# Fitting a nanobody to an acidic DUF3006 protein

A charged protein surface is comfortable in water. To cover it, a binder has to replace the hydrogen bonds that water provides, while finding enough nonpolar surface to bury. That is the problem posed by this DUF3006 domain-containing protein from Halobacteria, whose sequence is crowded with aspartate and glutamate.

Target sequence: MSDGTYTATVDRIEEGIAVCLLESEGEVIDERRLDAGELPDDCGEGTVLEIELRNDEVVALTPDRGESERRRERAQSRFDRLSRRPDEER

Starting nanobody: QVQLVESGGALVQPGGSLRLSCAASGFTLSYRTTRWYRQAPGKEREWVAGMRGIGRKISYEDSVKGRFTISRDDARNTVYLQMNSLKPEDTAVYYCNVFYNGQYWGQGTQVTVSS

A model of the two together, with the target as the first chain:
């Protein structure tokens, strides 16, 4: 991968491994497997990070809390309570 | 080929000190998380100390805080564990662990604390 900063999503965390999907122009273009302990605080599955690569290595991780929240809001909007799901909040 | 080789284990008296080394070859430590674990006879392997690769945040298991210090020398591609005020309950085989697209372990070095 070229050196640079990429938007990435934490796709899943399994057995201490965080699988991060690197995105460019709305497409997943690569993935990185990181020690889950490297994730910034509050960055679990489904959150968005900015990942810096240098010589094909991850050298920095920065939370993108704004984009994480925007994606969460879009998902919540799809399940708008206008469709009435009585037990959703339990 | 990725290899981790621990050294520095010895027999020491209670209250003594040792420095363990973990030399990495086949890759550079760079921005990789490194950890020390130990395993006493008949017990499960337990985490002792770790250093994050990114940002170098260090953490310790409660029973070794203030006594053990993890450090790293990138020029020598080596991780260290300085162990002070050693106690008999620190007796174990000590293992180095590195994450590099998966977990890698050394073969271990024996530390024995006995009078």
């Amino acid at each position: 991968m070229s050196d640079g900063t990429y938007t990435a999503t934490v796709d899943r965390i399994e057995e201490g491994i965080a699988v991060c999907l690197l995105e460019s122009e709305g497409e997943v273009i690569d993935e990185r497997r990181l020690d889950a302990g490297e994730l910034p605080d509050d960055c679990g599955e489904g959150t968005v990070l900015e990942i810096e690569l240098r010589n094909d290595e991850v050298v920095a991780l920065t939370p993108d809390r704004g984009e994480s929240e925007r994606r969460r809001e879009r998902a919540q909007s799809r399940f708008d309570r206008l469709s009435r799901r009585p037990d959703e909040e339990r | 080929q990725v290899q981790l080789v621990e050294s520095g284990g010895a027999l020491v008296q209670p209250g003594g000190s040792l420095r363990l080394s973990c030399a990495a070859s086949g890759f550079t430590l760079s921005y990789r998380t490194t950890r020390w674990y130990r395993q006493a006879p008949g017990k499960e392997r337990e985490w002792v100390a770790g250093m994050r690769g990114i940002g170098r945040k260090i953490s310790y298991e409660d029973s070794v805080k203030g006594r053990f210090t993890i450090s790293r020398d990138d020029a020598r591609n080596t991780v260290y564990l300085q162990m002070n005020s050693l106690k008999p309950e620190d007796t174990a085989v000590y293992y180095c662990n590195v994450f590099y697209n998966g977990q890698y372990w050394g073969q271990g070095t024996q530390v024995t604390v006995s009078s």

All structures and binding changes here are a computer model's predictions, with nothing measured. Residues are numbered sequentially along each chain, without an antibody numbering scheme. Each step mutates the best nanobody so far, called the reference. The first reference is the starting design, which the model cannot place reliably on the target.

## The three binding loops

Step 1, T33D/F99W, is predicted to weaken binding. It puts a carboxylate in CDR1 and a larger aromatic ring in CDR3. Extra negative charge may suit an acidic target poorly, but neither design has a trustworthy pose to support that idea.

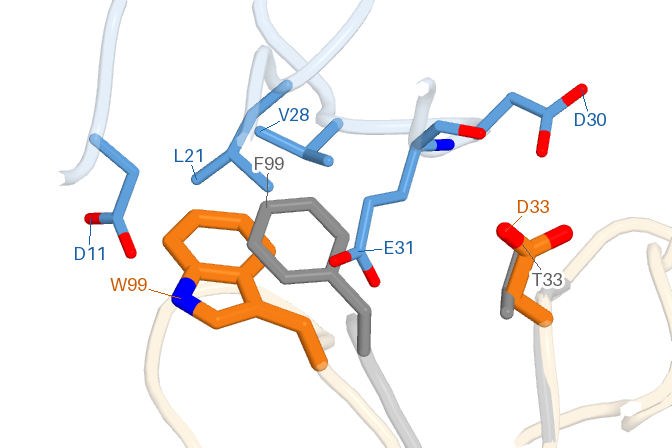
T33D/F99W near target Asp11, Leu21, Val28, Asp30 and Glu31, with the old binder overlaid on the new pose, old side chains gray, new ones orange and target residues blue. Throughout, dashed lines are the polar contacts of just the one model drawn; a bond that most other predictions lack is treated as absent in the text.

In step 2, G53W/F99I is predicted to bind worse. CDR2 trades a flexible glycine for the bulkiest side chain, and CDR3 loses an aromatic ring. The placement stays uncertain, so contacts cannot explain the loss.

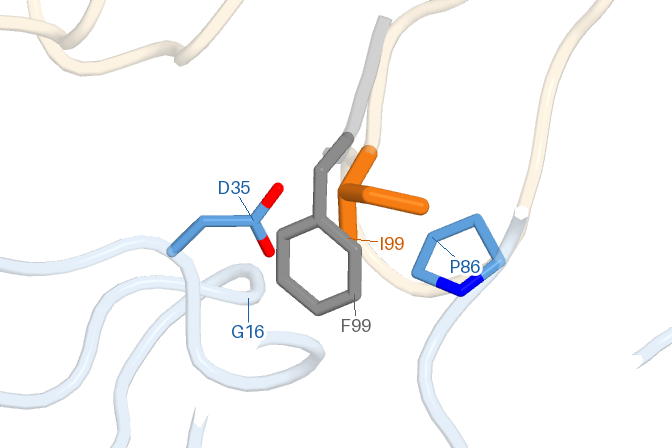
F99I near target Gly16, Asp35 and Pro86, with the old binder overlaid on the new pose.

Step 3 tries R32L/T33V, which is also predicted to weaken binding. A positive charge and a hydroxyl in CDR1 give way to hydrocarbon. Both could have partnered carboxylates, though no dependable pose shows them doing so.

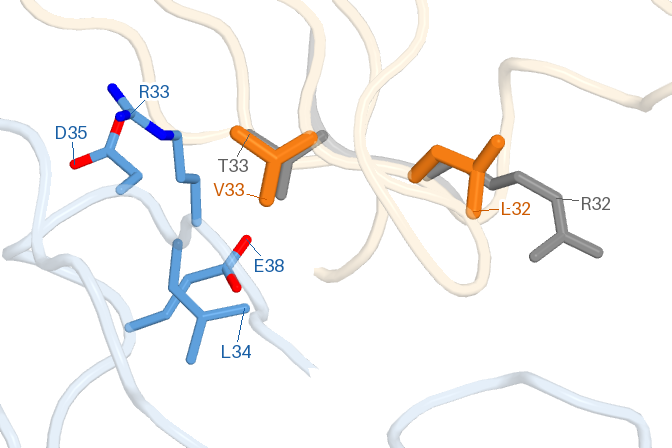
R32L/T33V near target Arg33, Leu34, Asp35 and Glu38, with the old binder overlaid on the new pose.

With Y31Q/F99L, step 4 is predicted to bind worse. The nanobody gives up aromatic rings in CDR1 and CDR3 and still has no settled position.

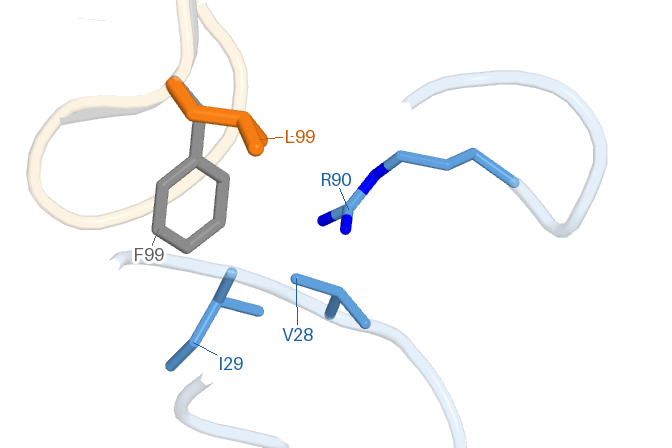
F99L near target Val28, Ile29 and Arg90, with the old binder overlaid on the new pose.

S30N/I54N, in step 5, is predicted to weaken binding. Both positions become amides, which costs CDR2 a hydrophobic side chain. The pose is again too doubtful to interpret.

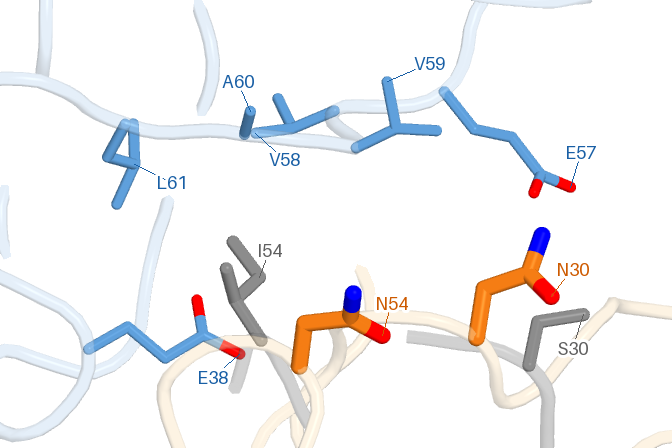
S30N/I54N near target Glu38 and the stretch from Glu57 to Leu61.

Step 6, S30V/Y31G, is predicted to bind worse. CDR1 loses a small hydroxyl side chain and the whole tyrosine ring, and no clear interface emerges. The starting design remains the reference.

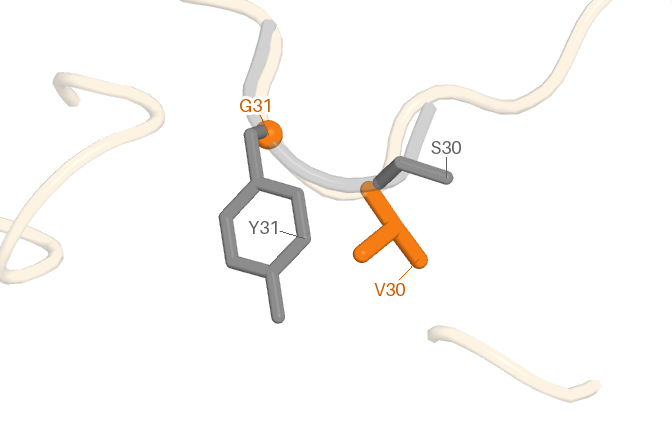
S30V/Y31G, with the old binder overlaid on the new pose and no target residue close enough to draw.

## Around the target's short helix

Step 7 makes the single mutation R52K, which is predicted to strengthen binding. The nanobody now has a credible pose, in which its Lys52 hydrogen-bonds to the backbone of target Gly37, in a short helix. Lysine keeps the positive charge, and its compact tip may fit here more easily than arginine's broad guanidinium group. This design becomes the reference.

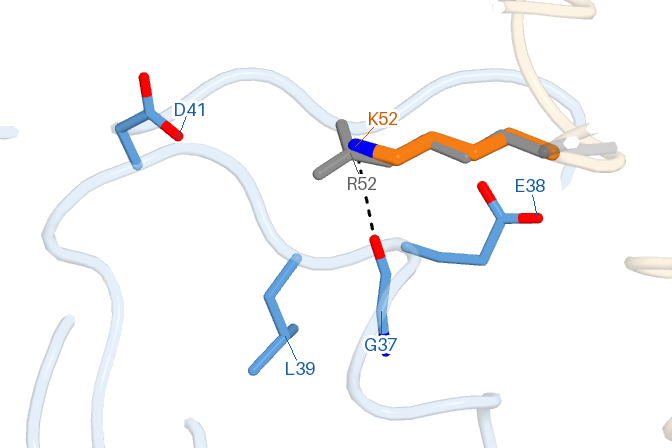
R52K beside target Gly37, Glu38, Leu39 and Asp41.

In step 8, S30V/G53S is predicted to bind far worse. In the reference, binder Ser30 only grazes target Glu57, while the backbone of binder Gly53 hydrogen-bonds to target Glu38. With the mutations, the pose becomes unreliable. Adding a side chain at 53 could disturb a loop shape that needs glycine, but the valine may also contribute.

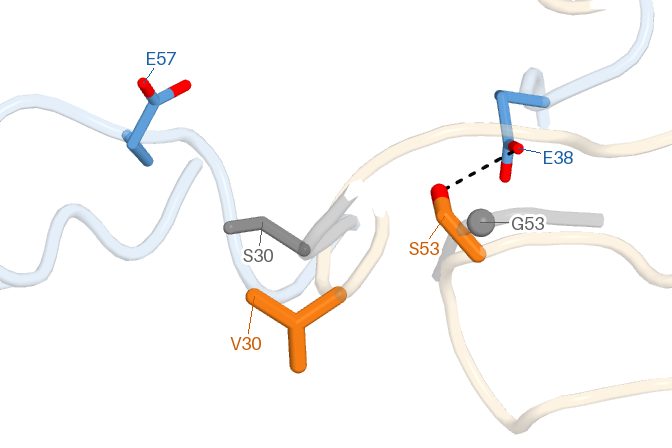
S30V/G53S near target Glu38 and Glu57.

## The strands and their carboxylates

Step 9, Y31S/F99L, is predicted to weaken binding sharply. Binder Tyr31 had rested against target Val59, and binder Phe99 had covered target Ile17, Arg33, Leu34 and Asp35. With both rings gone, the model no longer finds a convincing pose. Smaller side chains plausibly leave these strand surfaces poorly covered, though the loss cannot be divided between them.

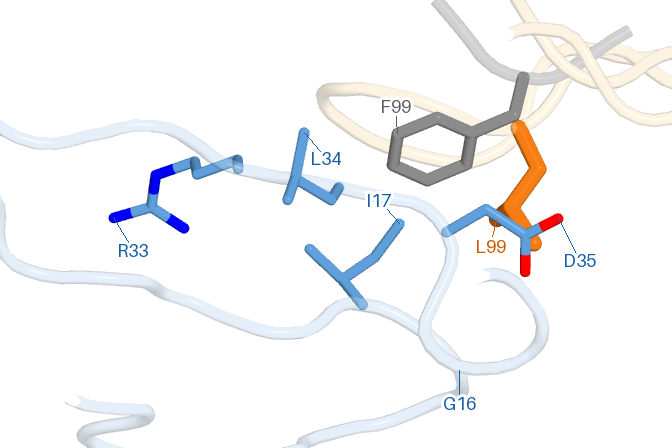
F99L near target Gly16, Ile17, Arg33, Leu34 and Asp35.

R32K/T33S, in step 10, is predicted to bind better. Binder Lys32 keeps the salt bridge that arginine made with target Glu57. Binder Ser33, like the threonine before it, lies against target Asp35 and hydrogen-bonds to Glu38, and it adds a hydrogen bond to Asp35. A cation and a hydroxyl both suit these carboxylates, and this step alone cannot say which mutation helps. Both pass into the new reference.

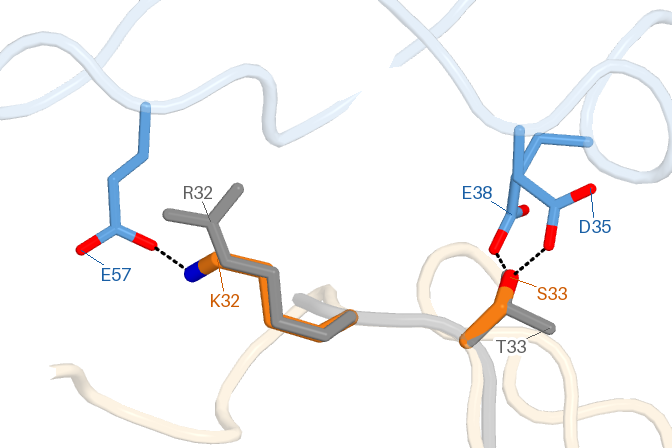
R32K/T33S with target Asp35, Glu38 and Glu57.

Step 11 introduces R35Y/F99W and is predicted to bind much worse. It removes the binder's Arg35, which formed a salt bridge with the target's Asp35, and enlarges the ring at binder position 99. No reliable pose survives. Lost charge pairing, crowding by tryptophan or both could be responsible.

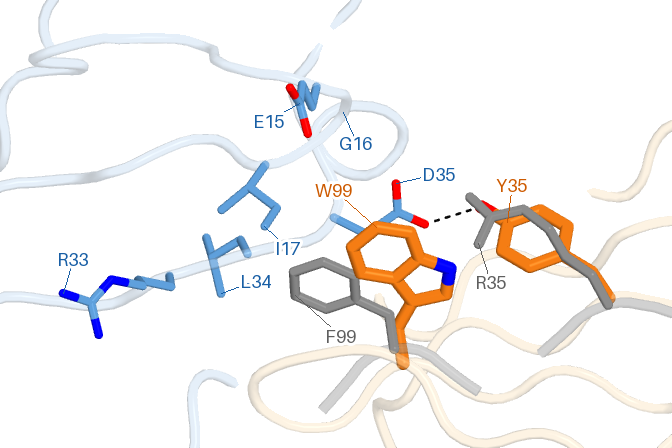
R35Y/F99W near target Glu15, Gly16, Ile17, Arg33, Leu34 and Asp35.

For step 12, S33T leaves predicted binding about the same. Binder Thr33 keeps the hydrogen bond to target Glu38 and the contact with Asp35, but loses the hydrogen bond to Asp35. Elsewhere, binder Ile54 gains contact with target Val58. Either hydroxyl seems to serve, which suggests that the gain in step 10 owes more to R32K. The reference keeps Ser33.

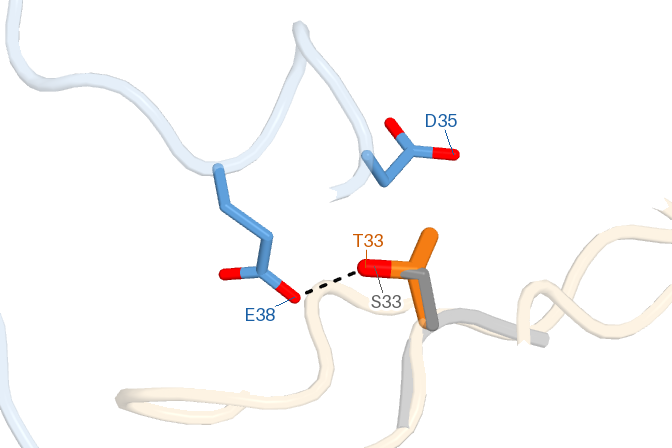
S33T beside target Asp35 and Glu38.

Step 13, S33N/R35N, is predicted to weaken binding greatly. The binder's Ser33 had hydrogen-bonded to target Asp35 and Glu38, and its Arg35 had paired with Asp35. With asparagine at both positions, the pose is no longer dependable. Amides can donate hydrogen bonds, but these probably cannot reproduce the hydroxyl's fit or the arginine's charge and reach.

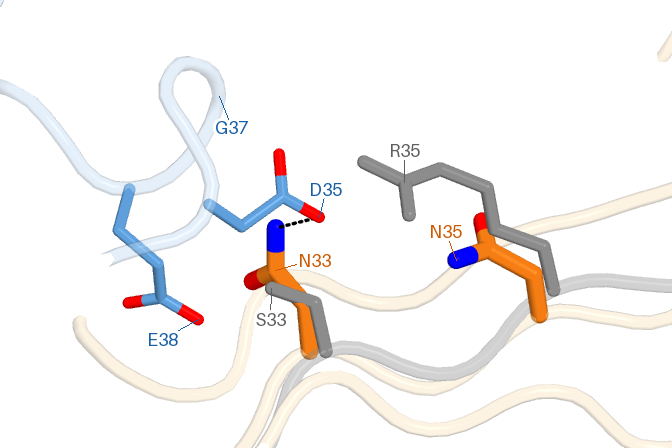
S33N/R35N near target Asp35, Gly37 and Glu38.

## CDR2 between helix and strand

In step 14, S33T/G55N is predicted to strengthen binding. Binder Thr33 again lies against target Asp35 and hydrogen-bonds to Glu38, without serine's extra bond. Binder Gly55 had no consistent target contact, and Asn55 just brushes Glu38. Because S33T alone was neutral, G55N appears to make the difference. So light a contact hardly explains it, and an effect on loop shape is only a guess. The reference takes both mutations.

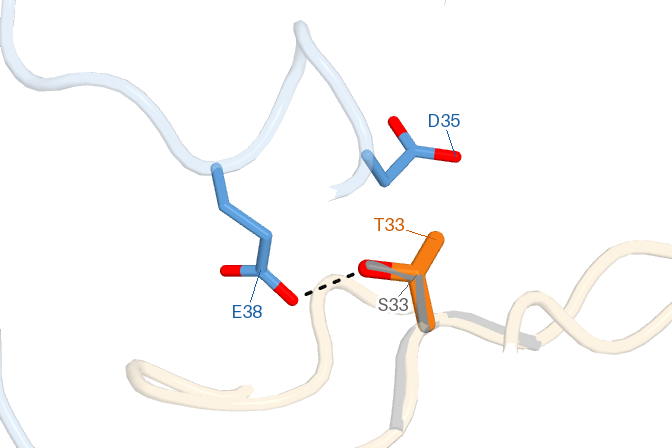
S33T with target Asp35 and Glu38.

K52P, in step 15, is predicted to bind worse. Binder Lys52 had nestled against target Gly37 and hydrogen-bonded to its backbone, whereas proline makes only glancing contact with Gly37 and Glu38. Binder Asn55 picks up hydrogen bonds to both of those residues, evidently without making up the loss. Proline has no charge or hydrogen-bond donor and restricts the backbone, any of which could matter.

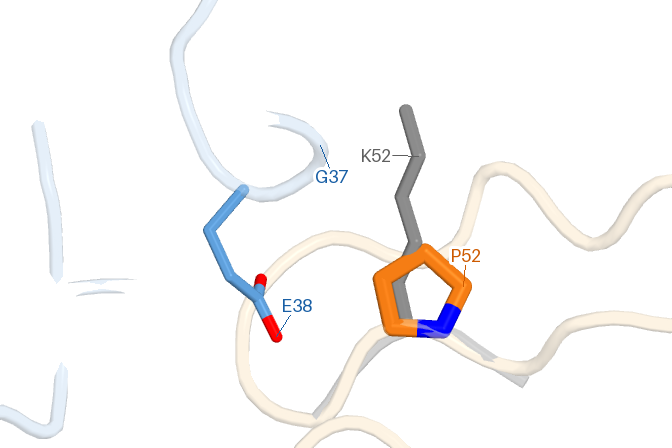
K52P beside target Gly37 and Glu38.

Step 16, I54L, is predicted to bind about as well as the reference. Binder Leu54 preserves the backbone hydrogen bond to target Glu38 and the contacts with Glu38, Val59 and Leu61, while also reaching Val58 and Ala60. This largely nonpolar patch seems to accept either isomer, and touching more residues brings no clear benefit. Ile54 stays.

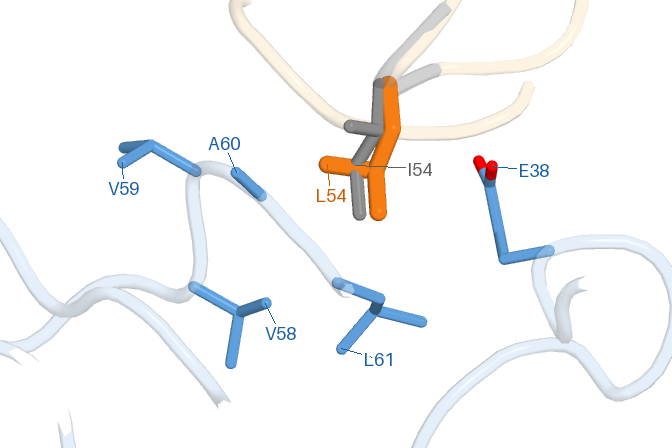
I54L against target Glu38, Val58, Val59, Ala60 and Leu61.

## The CDR3 and CDR1 flanks

Step 17, N101D, is predicted to weaken binding. Binder position 101 only skims target Arg33 as either residue, and the aspartate forms no salt bridge with it. The contacts do not explain the result, although an unpaired negative charge may be unwelcome near so acidic a protein.

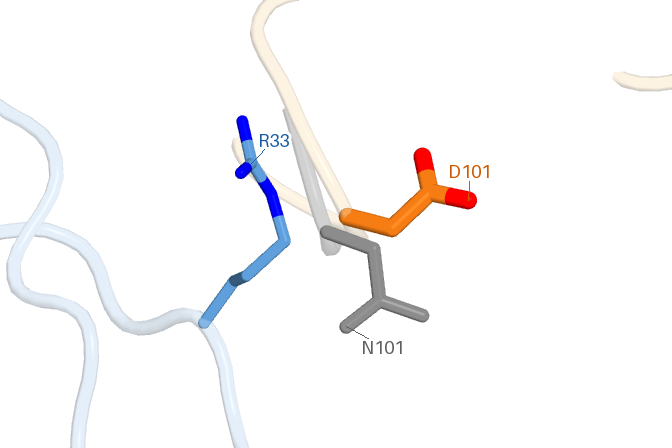
N101D near target Arg33.

In step 18, Y31R/F99L is predicted to bind far worse. Binder Arg31 keeps tyrosine's contact with target Val59 and also lies against Glu57. Binder Leu99 still meets target Ile17 and Asp35, but loses Arg33 and Leu34.

The polar contacts shift as well. The binder's Arg35 loses its salt bridge to target Asp35, and its Lys52 gives up the Gly37 hydrogen bond to pair with Asp35 and lean on Glu38. Binder Thr33 gains a hydrogen bond to Asp35. The aromatic rings may help hold the original arrangement in place, though neither mutation is tested alone.

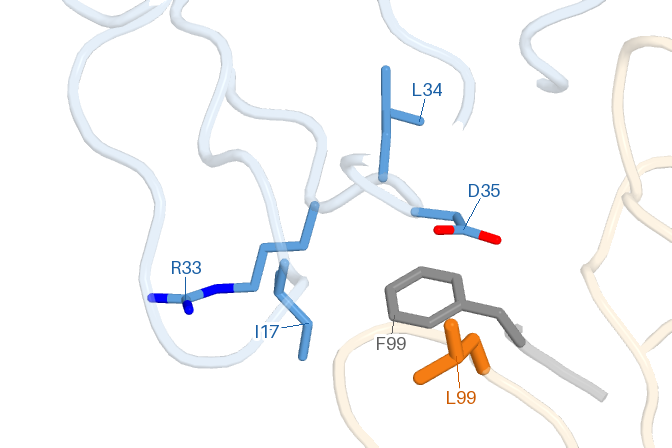
F99L against target Ile17, Arg33, Leu34 and Asp35.

## The whole interface

The best design is the reference from step 14, which differs from the start by R32K/R52K/G55N. It is predicted to bind far better than the starting nanobody, with moderate confidence in the modelled interface.

Final nanobody: QVQLVESGGALVQPGGSLRLSCAASGFTLSYKTTRWYRQAPGKEREWVAGMKGINRKISYEDSVKGRFTISRDDARNTVYLQMNSLKPEDTAVYYCNVFYNGQYWGQGTQVTVSS

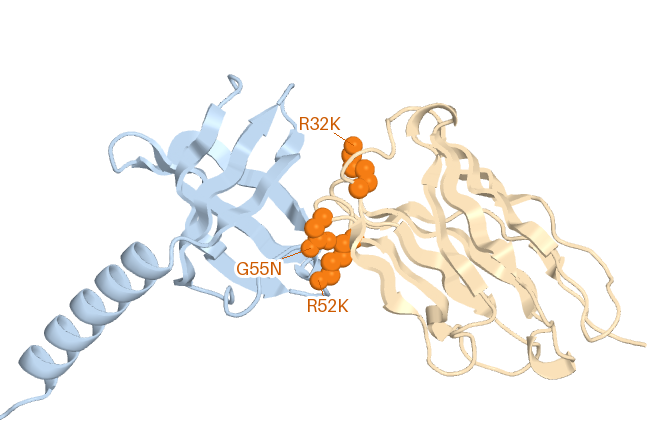
The final complex, with the target pale blue, the binder pale orange and the side chains changed by R32K/R52K/G55N as orange spheres.

## What this target wants

The predictions favor cations and hydrogen-bond donors placed against the target's carboxylates and exposed backbone. In the binder, Lys32 pairs with target Glu57, Arg35 pairs with target Asp35, and a serine or threonine at 33 hydrogen-bonds to target Glu38. At binder position 52, facing target Gly37, lysine is preferred to both arginine and proline. The backbones of binder residues 53 and 54 also bond to target Glu38, and asparagine is favored over glycine at 55 for reasons that remain unclear.

Nonpolar contacts complete the interface. Binder Phe99 covers target Ile17 and Arg33 through Asp35, Tyr31 rests on target Val59, and isoleucine or leucine at 54 lies against target Val59 and Leu61.

The predictions argue against proline at binder position 52 and aspartate at 101. They also discourage replacing Tyr31, Arg35, Gly53 or Phe99, or removing the hydroxyl at 33, although that evidence comes entirely from paired mutations.